The surface this nanobody covers combines exposed helices with a short N-terminal strand, and it mixes charged side chains with hydrophobic patches. It belongs to a four helix bundle protein from Bacteria candidate phyla.

Target sequence: MAQIVTYRDLVVWQRSVEMVVAIYSLTELFPTAERYGLTAQMRRAAVSVPSNIAEGRRRGSRKEYRQFMLIAYGSGAELETQIEIAKRLSFGDSEHFDKAESLLSEVMRMLNKVLSILRS

Starting nanobody: EVQLVESGGGLVQAGGSLRLSCAASGFTLSTGLSGWYRQAPGKQRVVVASIYDDGLTGYPDSVKGRFTISRDNAKNTVYLQMNSLKPEDTAVYYCAKQDDEDPKEYHWGQGTQVTVSS

The two are predicted to dock like this:
């Protein structure tokens, strides 16, 4: 029996929300001076990932769904760069970086696969 | 035409293991996205494992490390190996396959009951 599923039924969405939580925990360790700088930028990029997955899932066409997955993927790549910058500035600690990077890597692999499936 | 049939459910003691099978007919499981879901009494259905056409898998934290999804393309069958079972894992387990043409539409089996006693 065929049924419409929501974004909540997607493992990639669930893992991306957990990744956001990990980014918030990591950026809590950042200097207060970064409140409106790197902290805000990283939180925005992180939140954008599950937000665009959810938006794409609600759109009607395969092409629109793929477009939002592309935006989510791009936000993930932005976040990867921001994590590298934070590491080189010694913001945070290895435990929080490892958790955030592991979750983000997992999400990015799943997004890449979803994009591959949606081609055409 | 399109069918998914789950099997392998049953009653098991906490700490035990079960292996669920989902055989497909009328379409192939080697394309797109397949997964296992569960629904406990009075609760919403939730995903517990997914597998993509290239073998990439995903799990929520609640089962990660305990459950393993796999697929045998020659048998057109998807499996869920469940280890270290807990009473909280008691549910009807469904397999599902994302439609090849409409990614919002999934095809579902009828489910198999798993009961984990304490």
């Amino acid at each position: 029996m065929a049924q419409i599923v929501t974004y909540r039924d997607l493992v990639v969405w669930q893992r991306s929300v957990e990744m956001v939580v990990a980014i918030y925990s990591l950026t809590e360790l950042f200097p207060t001076a970064e409140r409106y700088g790197l902290t805000a930028q990283m939180r925005r990029a992180a939140v954008s990932v599950p937000s665009n997955i959810a938006e794409g899932r609600r759109r009607g066409s395969r092409k629109e769904y793929r477009q939002f997955m592309l935006i989510a993927y791009g936000s993930g790549a932005e976040l990867e760069t921001q994590i590298e910058i934070a590491k080189r500035l010694s913001f945070g600690d290895s435990e929080h970086f490892d958790k955030a990077e592991s979750l983000l890597s997992e999400v990015m692999r799943m997004l890449n696969k979803v994009l591959s499936i949606l081609r055409s | 035409e399109v069918q998914l049939v789950e099997s392998g459910g049953g009653l098991v003691q906490a700490g035990g293991s079960l292996r669920l099978s989902c055989a497909a007919s009328g379409f192939t499981l080697s394309t797109g996205l397949s997964g296992w879901y569960r629904q406990a009494p009075g609760k919403q259905r939730v995903v517990v494992a997914s597998i993509y056409d290239d073998g990439l898998t995903g799990y929520p934290d609640s089962v990660k490390g305990r459950f393993t999804i796999s697929r045998d393309n020659a048998k057109n069958t998807v499996y869920l190996q469940m280890n270290s079972l807990k009473p909280e894992d008691t549910a009807v387990y469904y397999c599902a396959k994302q439609d090849d043409e409409d990614p919002k539409e999934y095809h579902w089996g009828q489910g198999t009951q798993v009961t984990v006693s304490s």

Numbering runs sequentially along each chain, with no antibody scheme. All structures here are modelled, so every effect on binding is a prediction, not a measurement. Each mutant is compared with the baseline, the best design so far, and only an improvement is carried forward.

## Mutant 1

Do S50L, D100Y and K104L together reduce the binder's affinity?

Result: Yes, predicted affinity drops sharply. In the baseline, S50 in CDR2 grazes target V11, and D100 in CDR3 grazes target R62. Binder K104 does more, lying against target I4 and R57 and hydrogen bonding with V5, R57 and R59. The mutant has no reliable pose, and no single swap can be blamed.

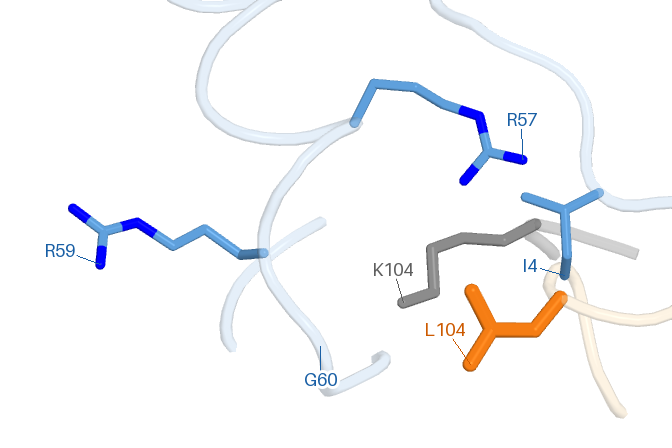
K104L is overlaid on the earlier pose, old side chain gray and new orange, with target I4, R57, R59 and G60 in blue. In every panel, a dashed line is a polar contact in that particular model; only those that persist from model to model count as bonds in the text.

## Mutant 2

Does the D54T mutant gain or lose affinity?

Result: It loses a great deal of predicted affinity. D54 in CDR2 rests against target K113 and forms a salt bridge with it. Neutral threonine cannot supply that attraction, which may be why no convincing complex emerges.

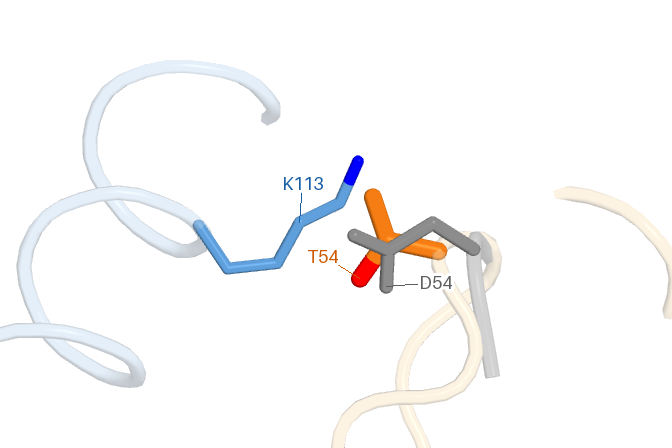
D54T is overlaid on the earlier pose beside target K113.

## Mutant 3

Is the combination of L33G, P103G and H107F an upgrade?

Result: No, a large predicted downgrade. P103 in CDR3 nestles against target R62, Y65 and L118, while binder L33 and H107 only skim the surface. Glycine removes packing and loosens a loop, a plausible cost, but the swaps are confounded and the new pose is uncertain.

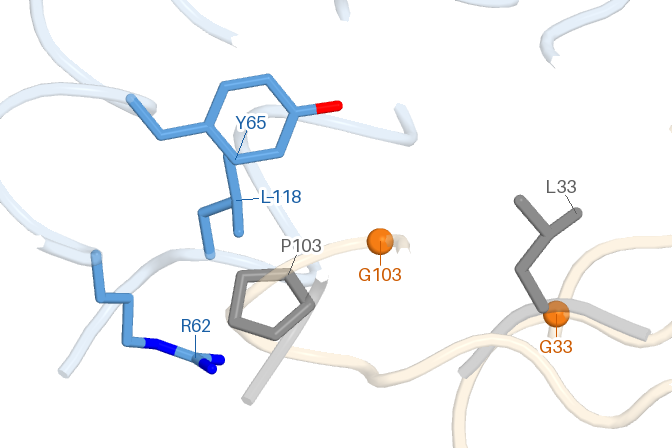
P103G and L33G are overlaid on the earlier pose with target R62, Y65 and L118.

## Mutant 4

Should we expect D53P to leave binding intact, or change it?

Result: Expect a change for the worse. D53 in CDR2 also forms a salt bridge with target K113. Proline removes the charge and constrains the backbone. Either could matter, though the mutant cannot be placed with confidence.

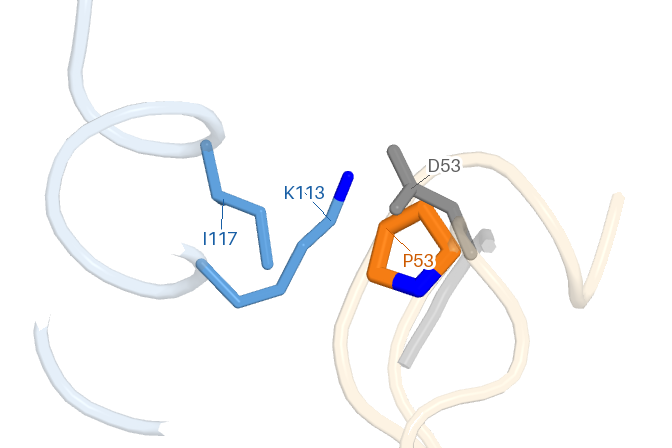
D53P is overlaid on the earlier pose near target K113 and I117.

## Mutant 5

Do Y52A, D54Y and L56I cost us anything in binding?

Result: Yes, much of the predicted binding is lost. In CDR2, Y52 covers target M110, K113, V114 and I117, D54 pairs with target K113, and L56 leans on target R109 and M110. No dependable pose remains. Losing the ring at 52 and the charge at 54 probably weakens the hold on this helix.

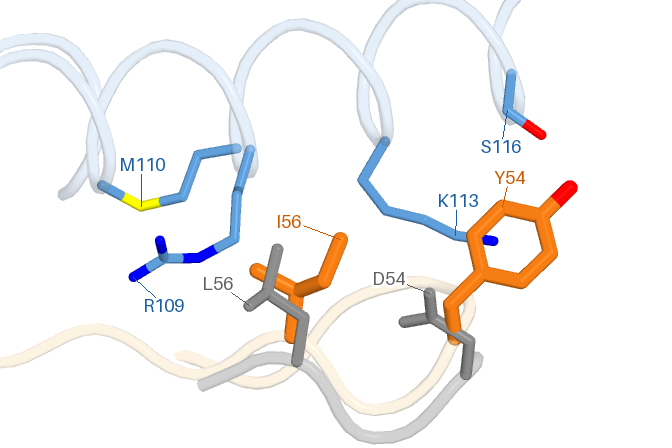
L56I and D54Y are overlaid on the earlier pose with target R109, M110, K113 and S116.

## Mutant 6

Does K104F reduce the binder's affinity?

Result: No, predicted affinity rises, and K104F enters the baseline. Phenylalanine keeps the backbone hydrogen bond to target V5. It gives up lysine's other hydrogen bonds and the contact with target I4, but lies against R57, G60, S61 and Y65. This arginine-rich patch may prefer a neutral ring to another positive charge.

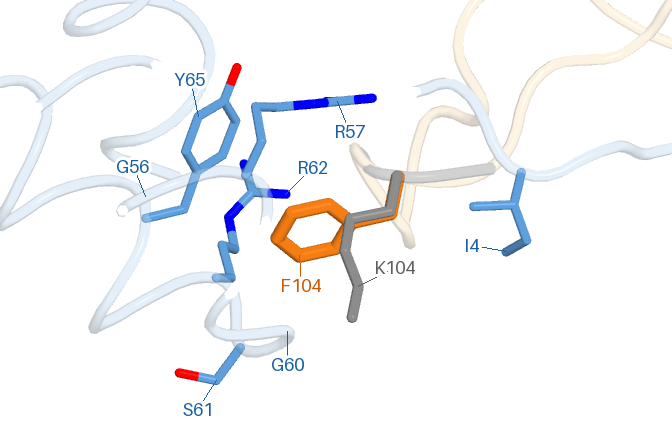
K104F is shown among target residues including I4, R57, G60, S61 and Y65.

## Mutant 7

Does Y106K gain or lose affinity against this baseline?

Result: It is predicted to lose heavily. Y106 in CDR3 bonds backbone to backbone with target Q3 and rests on V5. A flexible, charged lysine probably covers that valine poorly, although there is no trustworthy pose to inspect.

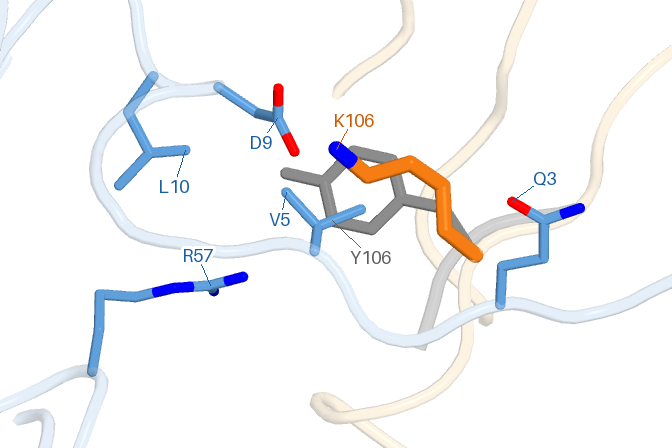
Y106K is overlaid on the earlier pose with target Q3, V5, D9, L10 and R57.

## Mutant 8

Is P103R an upgrade?

Result: No, a predicted downgrade. P103 touches target Y65 and L118, and its backbone hydrogen bonds to R57. Arginine meets target I117 instead, and the binder shifts. Binder V47 trades target D9 for Q14 and binder D61 gains a salt bridge to target K99, but binder Y52 leaves target V114 and I117. Compact proline seems to suit this hydrophobic spot better.

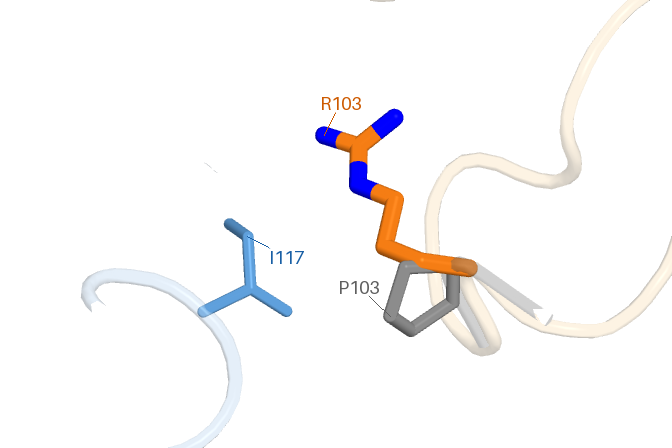
P103R is shown beside target I117, with the old binder overlaid on the new pose.

## Mutant 9

Should we expect E105D to leave binding intact, or change it?

Result: Expect it to stay about intact, so the baseline keeps E105. Glutamate in CDR3 touches target A2, whereas the shorter aspartate finds no lasting partner. Binder F104 and Y106 lose their backbone bonds to target V5 and Q3. New contacts from binder R45 to target I4 and binder D61 to target E18 may compensate.

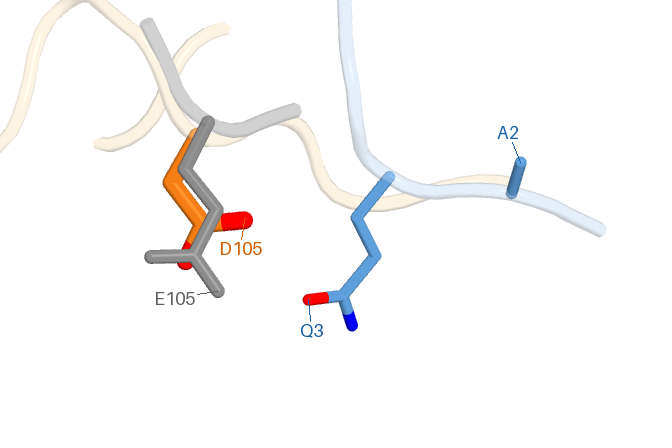
E105D is shown beside target A2 and Q3.

## Mutant 10

Does Y59I cost us anything in binding?

Result: No, it gains predicted binding and joins the baseline. Y59 in CDR2 only brushes target V11, R15 and E106, and isoleucine brushes just R15, so local contacts explain little. The gain may come from a shift in pose. Binder L33 now meets target V11, and the backbones of framework R45 and V47 hydrogen bond to target Q14. In exchange, binder Y37 and V47 stop packing against target D9, and V47 leaves target V11.

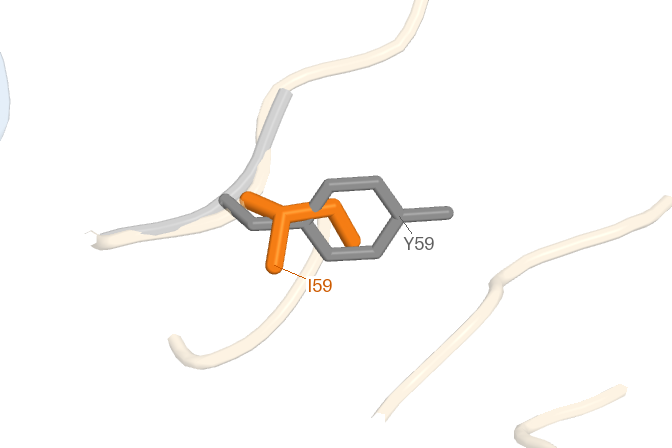
Y59I is shown with the old binder overlaid on the new pose and no target residue near enough to draw.

## Mutant 11

Does Y106W reduce the binder's affinity?

Result: Yes, computed affinity falls steeply. Y106 now lies against target V5 and L10 and hydrogen bonds to the backbones of Q3 and V11. Tryptophan touches target V5 and V11 but loses those bonds, and binder E105, H107 and W108 also lose contacts. The larger ring, lacking a hydroxyl, seems to unsettle this stretch.

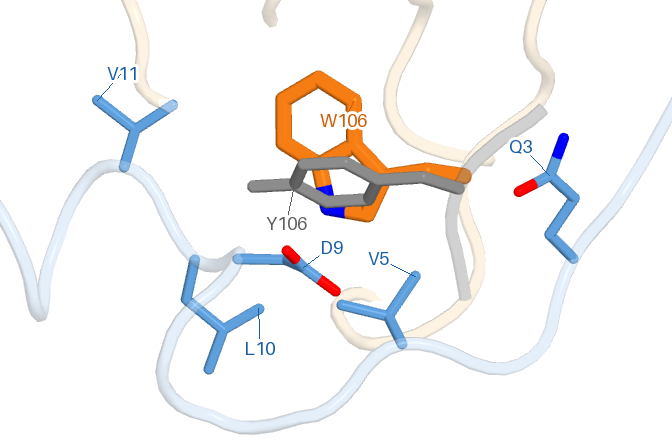
Y106W is shown with target Q3, V5, D9, L10 and V11.

## Mutant 12

Does a mutant with D54Y, D100L and E105H gain or lose affinity?

Result: It loses much of its modelled affinity. The swaps remove acidic groups from D54, which pairs with target K113, from E105, which lies against target A2 and I4, and from D100, which grazes target I117. The lost salt bridge is a reasonable suspect given D54T, but the pose is unresolved and the other swaps may contribute.

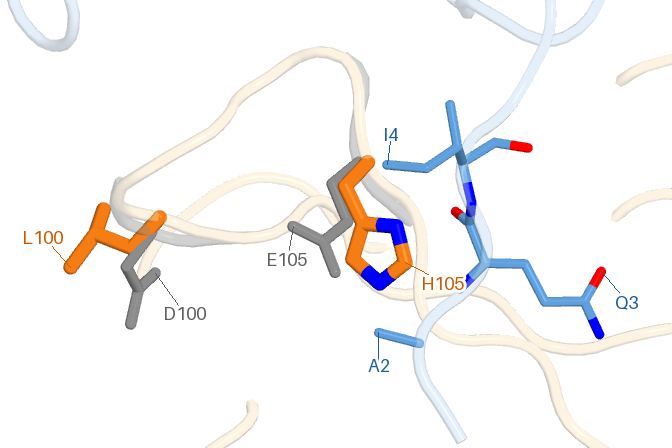
D100L and E105H are overlaid on the earlier pose with target A2, Q3 and I4.

## Mutant 13

Is S50I an upgrade?

Result: No, a severe predicted downgrade. S50 makes only glancing contact with target V11, E106 and M110, yet isoleucine leaves the binder without a credible placement. Perhaps there is no room here for a larger, branched side chain.

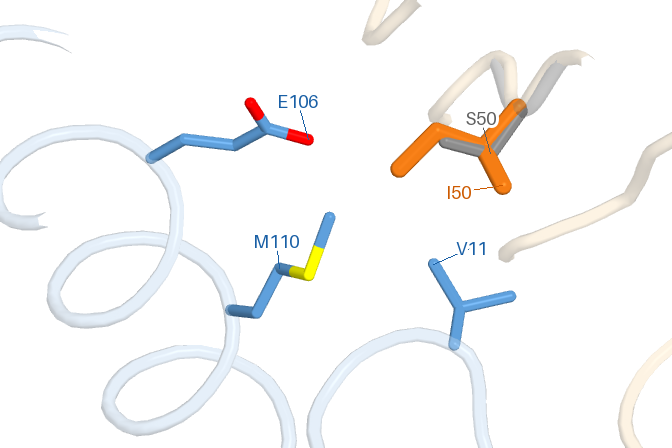
S50I is overlaid on the earlier pose near target V11, E106 and M110.

## Mutant 14

Should we expect L33F, F104Q and E105L to leave binding intact, or change it?

Result: Expect a large change for the better, and all three enter the baseline. F33 in CDR1 keeps the contact with target V11. Q104 still lies against target R57 and Y65, exchanges L10 for I4, and adds hydrogen bonds to R57 and the V5 backbone. L105 covers target Q3 as well as A2 and I4. A closer fit along the N-terminal strand may explain the gain, but the credit belongs to the set.

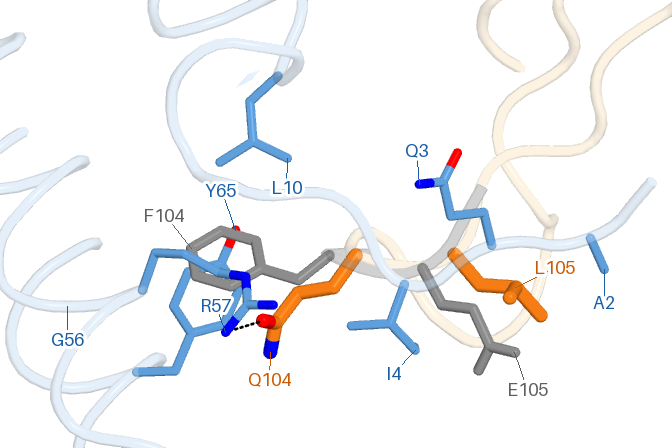
F104Q and E105L are shown with target residues including A2, Q3, I4, R57 and Y65.

## Mutant 15

Do P103L, Q104F and Y106F cost us anything in binding?

Result: Yes, the predicted loss is large. L103 keeps target I117 and L118 but trades V114 for Y65. F104 loses the hydrogen bond to target R57, and F106 loses the one to the target V11 backbone. Both rings still pack, so the missing polar groups may matter, though no swap is isolated. Phenylalanine's earlier success at 104 comes against lysine, in a different pose.

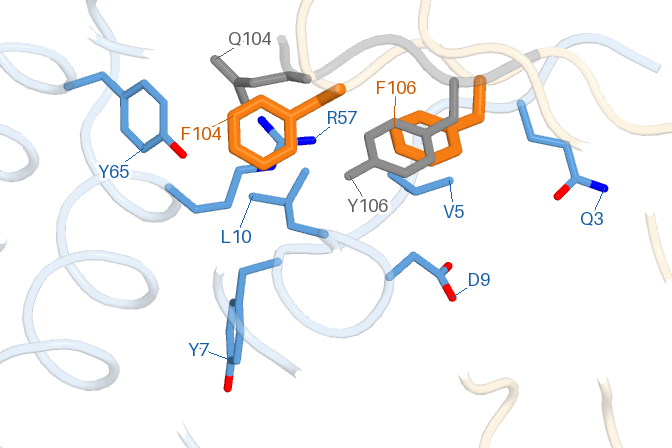
Q104F and Y106F are shown with target residues including Q3, V5, L10, R57 and Y65.

## Mutant 16

Do I59T, D100S and Y106H reduce the binder's affinity?

Result: Yes, predicted affinity decreases greatly. T59 gains a backbone hydrogen bond to target R15, and position 100 still only skims target I117. H106 keeps target Q3 and V5 but loses L10 and the bond to V11, while binder Q104 slips off target I4. Earlier mutants make Y106H the likeliest cause, without proving it.

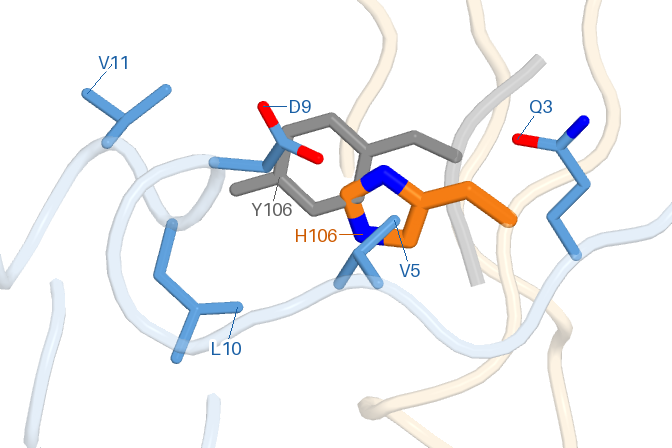
Y106H is shown with target Q3, V5, D9, L10 and V11.

## What the target asks of a binder

The best design is mutant 14, which carries L33F, Y59I, K104Q and E105L relative to the start and is predicted to bind far better.

Final sequence: EVQLVESGGGLVQAGGSLRLSCAASGFTLSTGFSGWYRQAPGKQRVVVASIYDDGLTGIPDSVKGRFTISRDNAKNTVYLQMNSLKPEDTAVYYCAKQDDEDPQLYHWGQGTQVTVSS

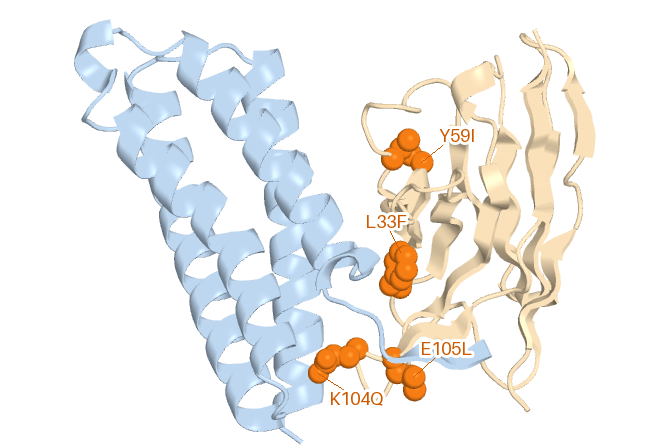
The final complex shows the target in pale blue, the binder in pale orange and the side chains changed from the start as orange spheres.

The predictions favor a CDR3 that follows the target's N-terminal strand. Binder 106 is best left as tyrosine, covering target V5 and L10 and bonding to the V11 backbone. Proline at 103 suits target V114, I117 and L118. Neutral, hydrogen-bonding glutamine at 104 and hydrophobic leucine at 105 are favored as a set with F33.

In CDR2, the predictions favor aspartates at 53 and 54, which finally pair with target K113 and R109, alongside aromatic Y52 over target M110, a small residue at 50 and isoleucine at 59. Framework R45, V47 and W108 add support, though they go untested. The swaps to avoid are those that neutralize the CDR2 aspartates, add bulk at 50, or replace P103 or Y106.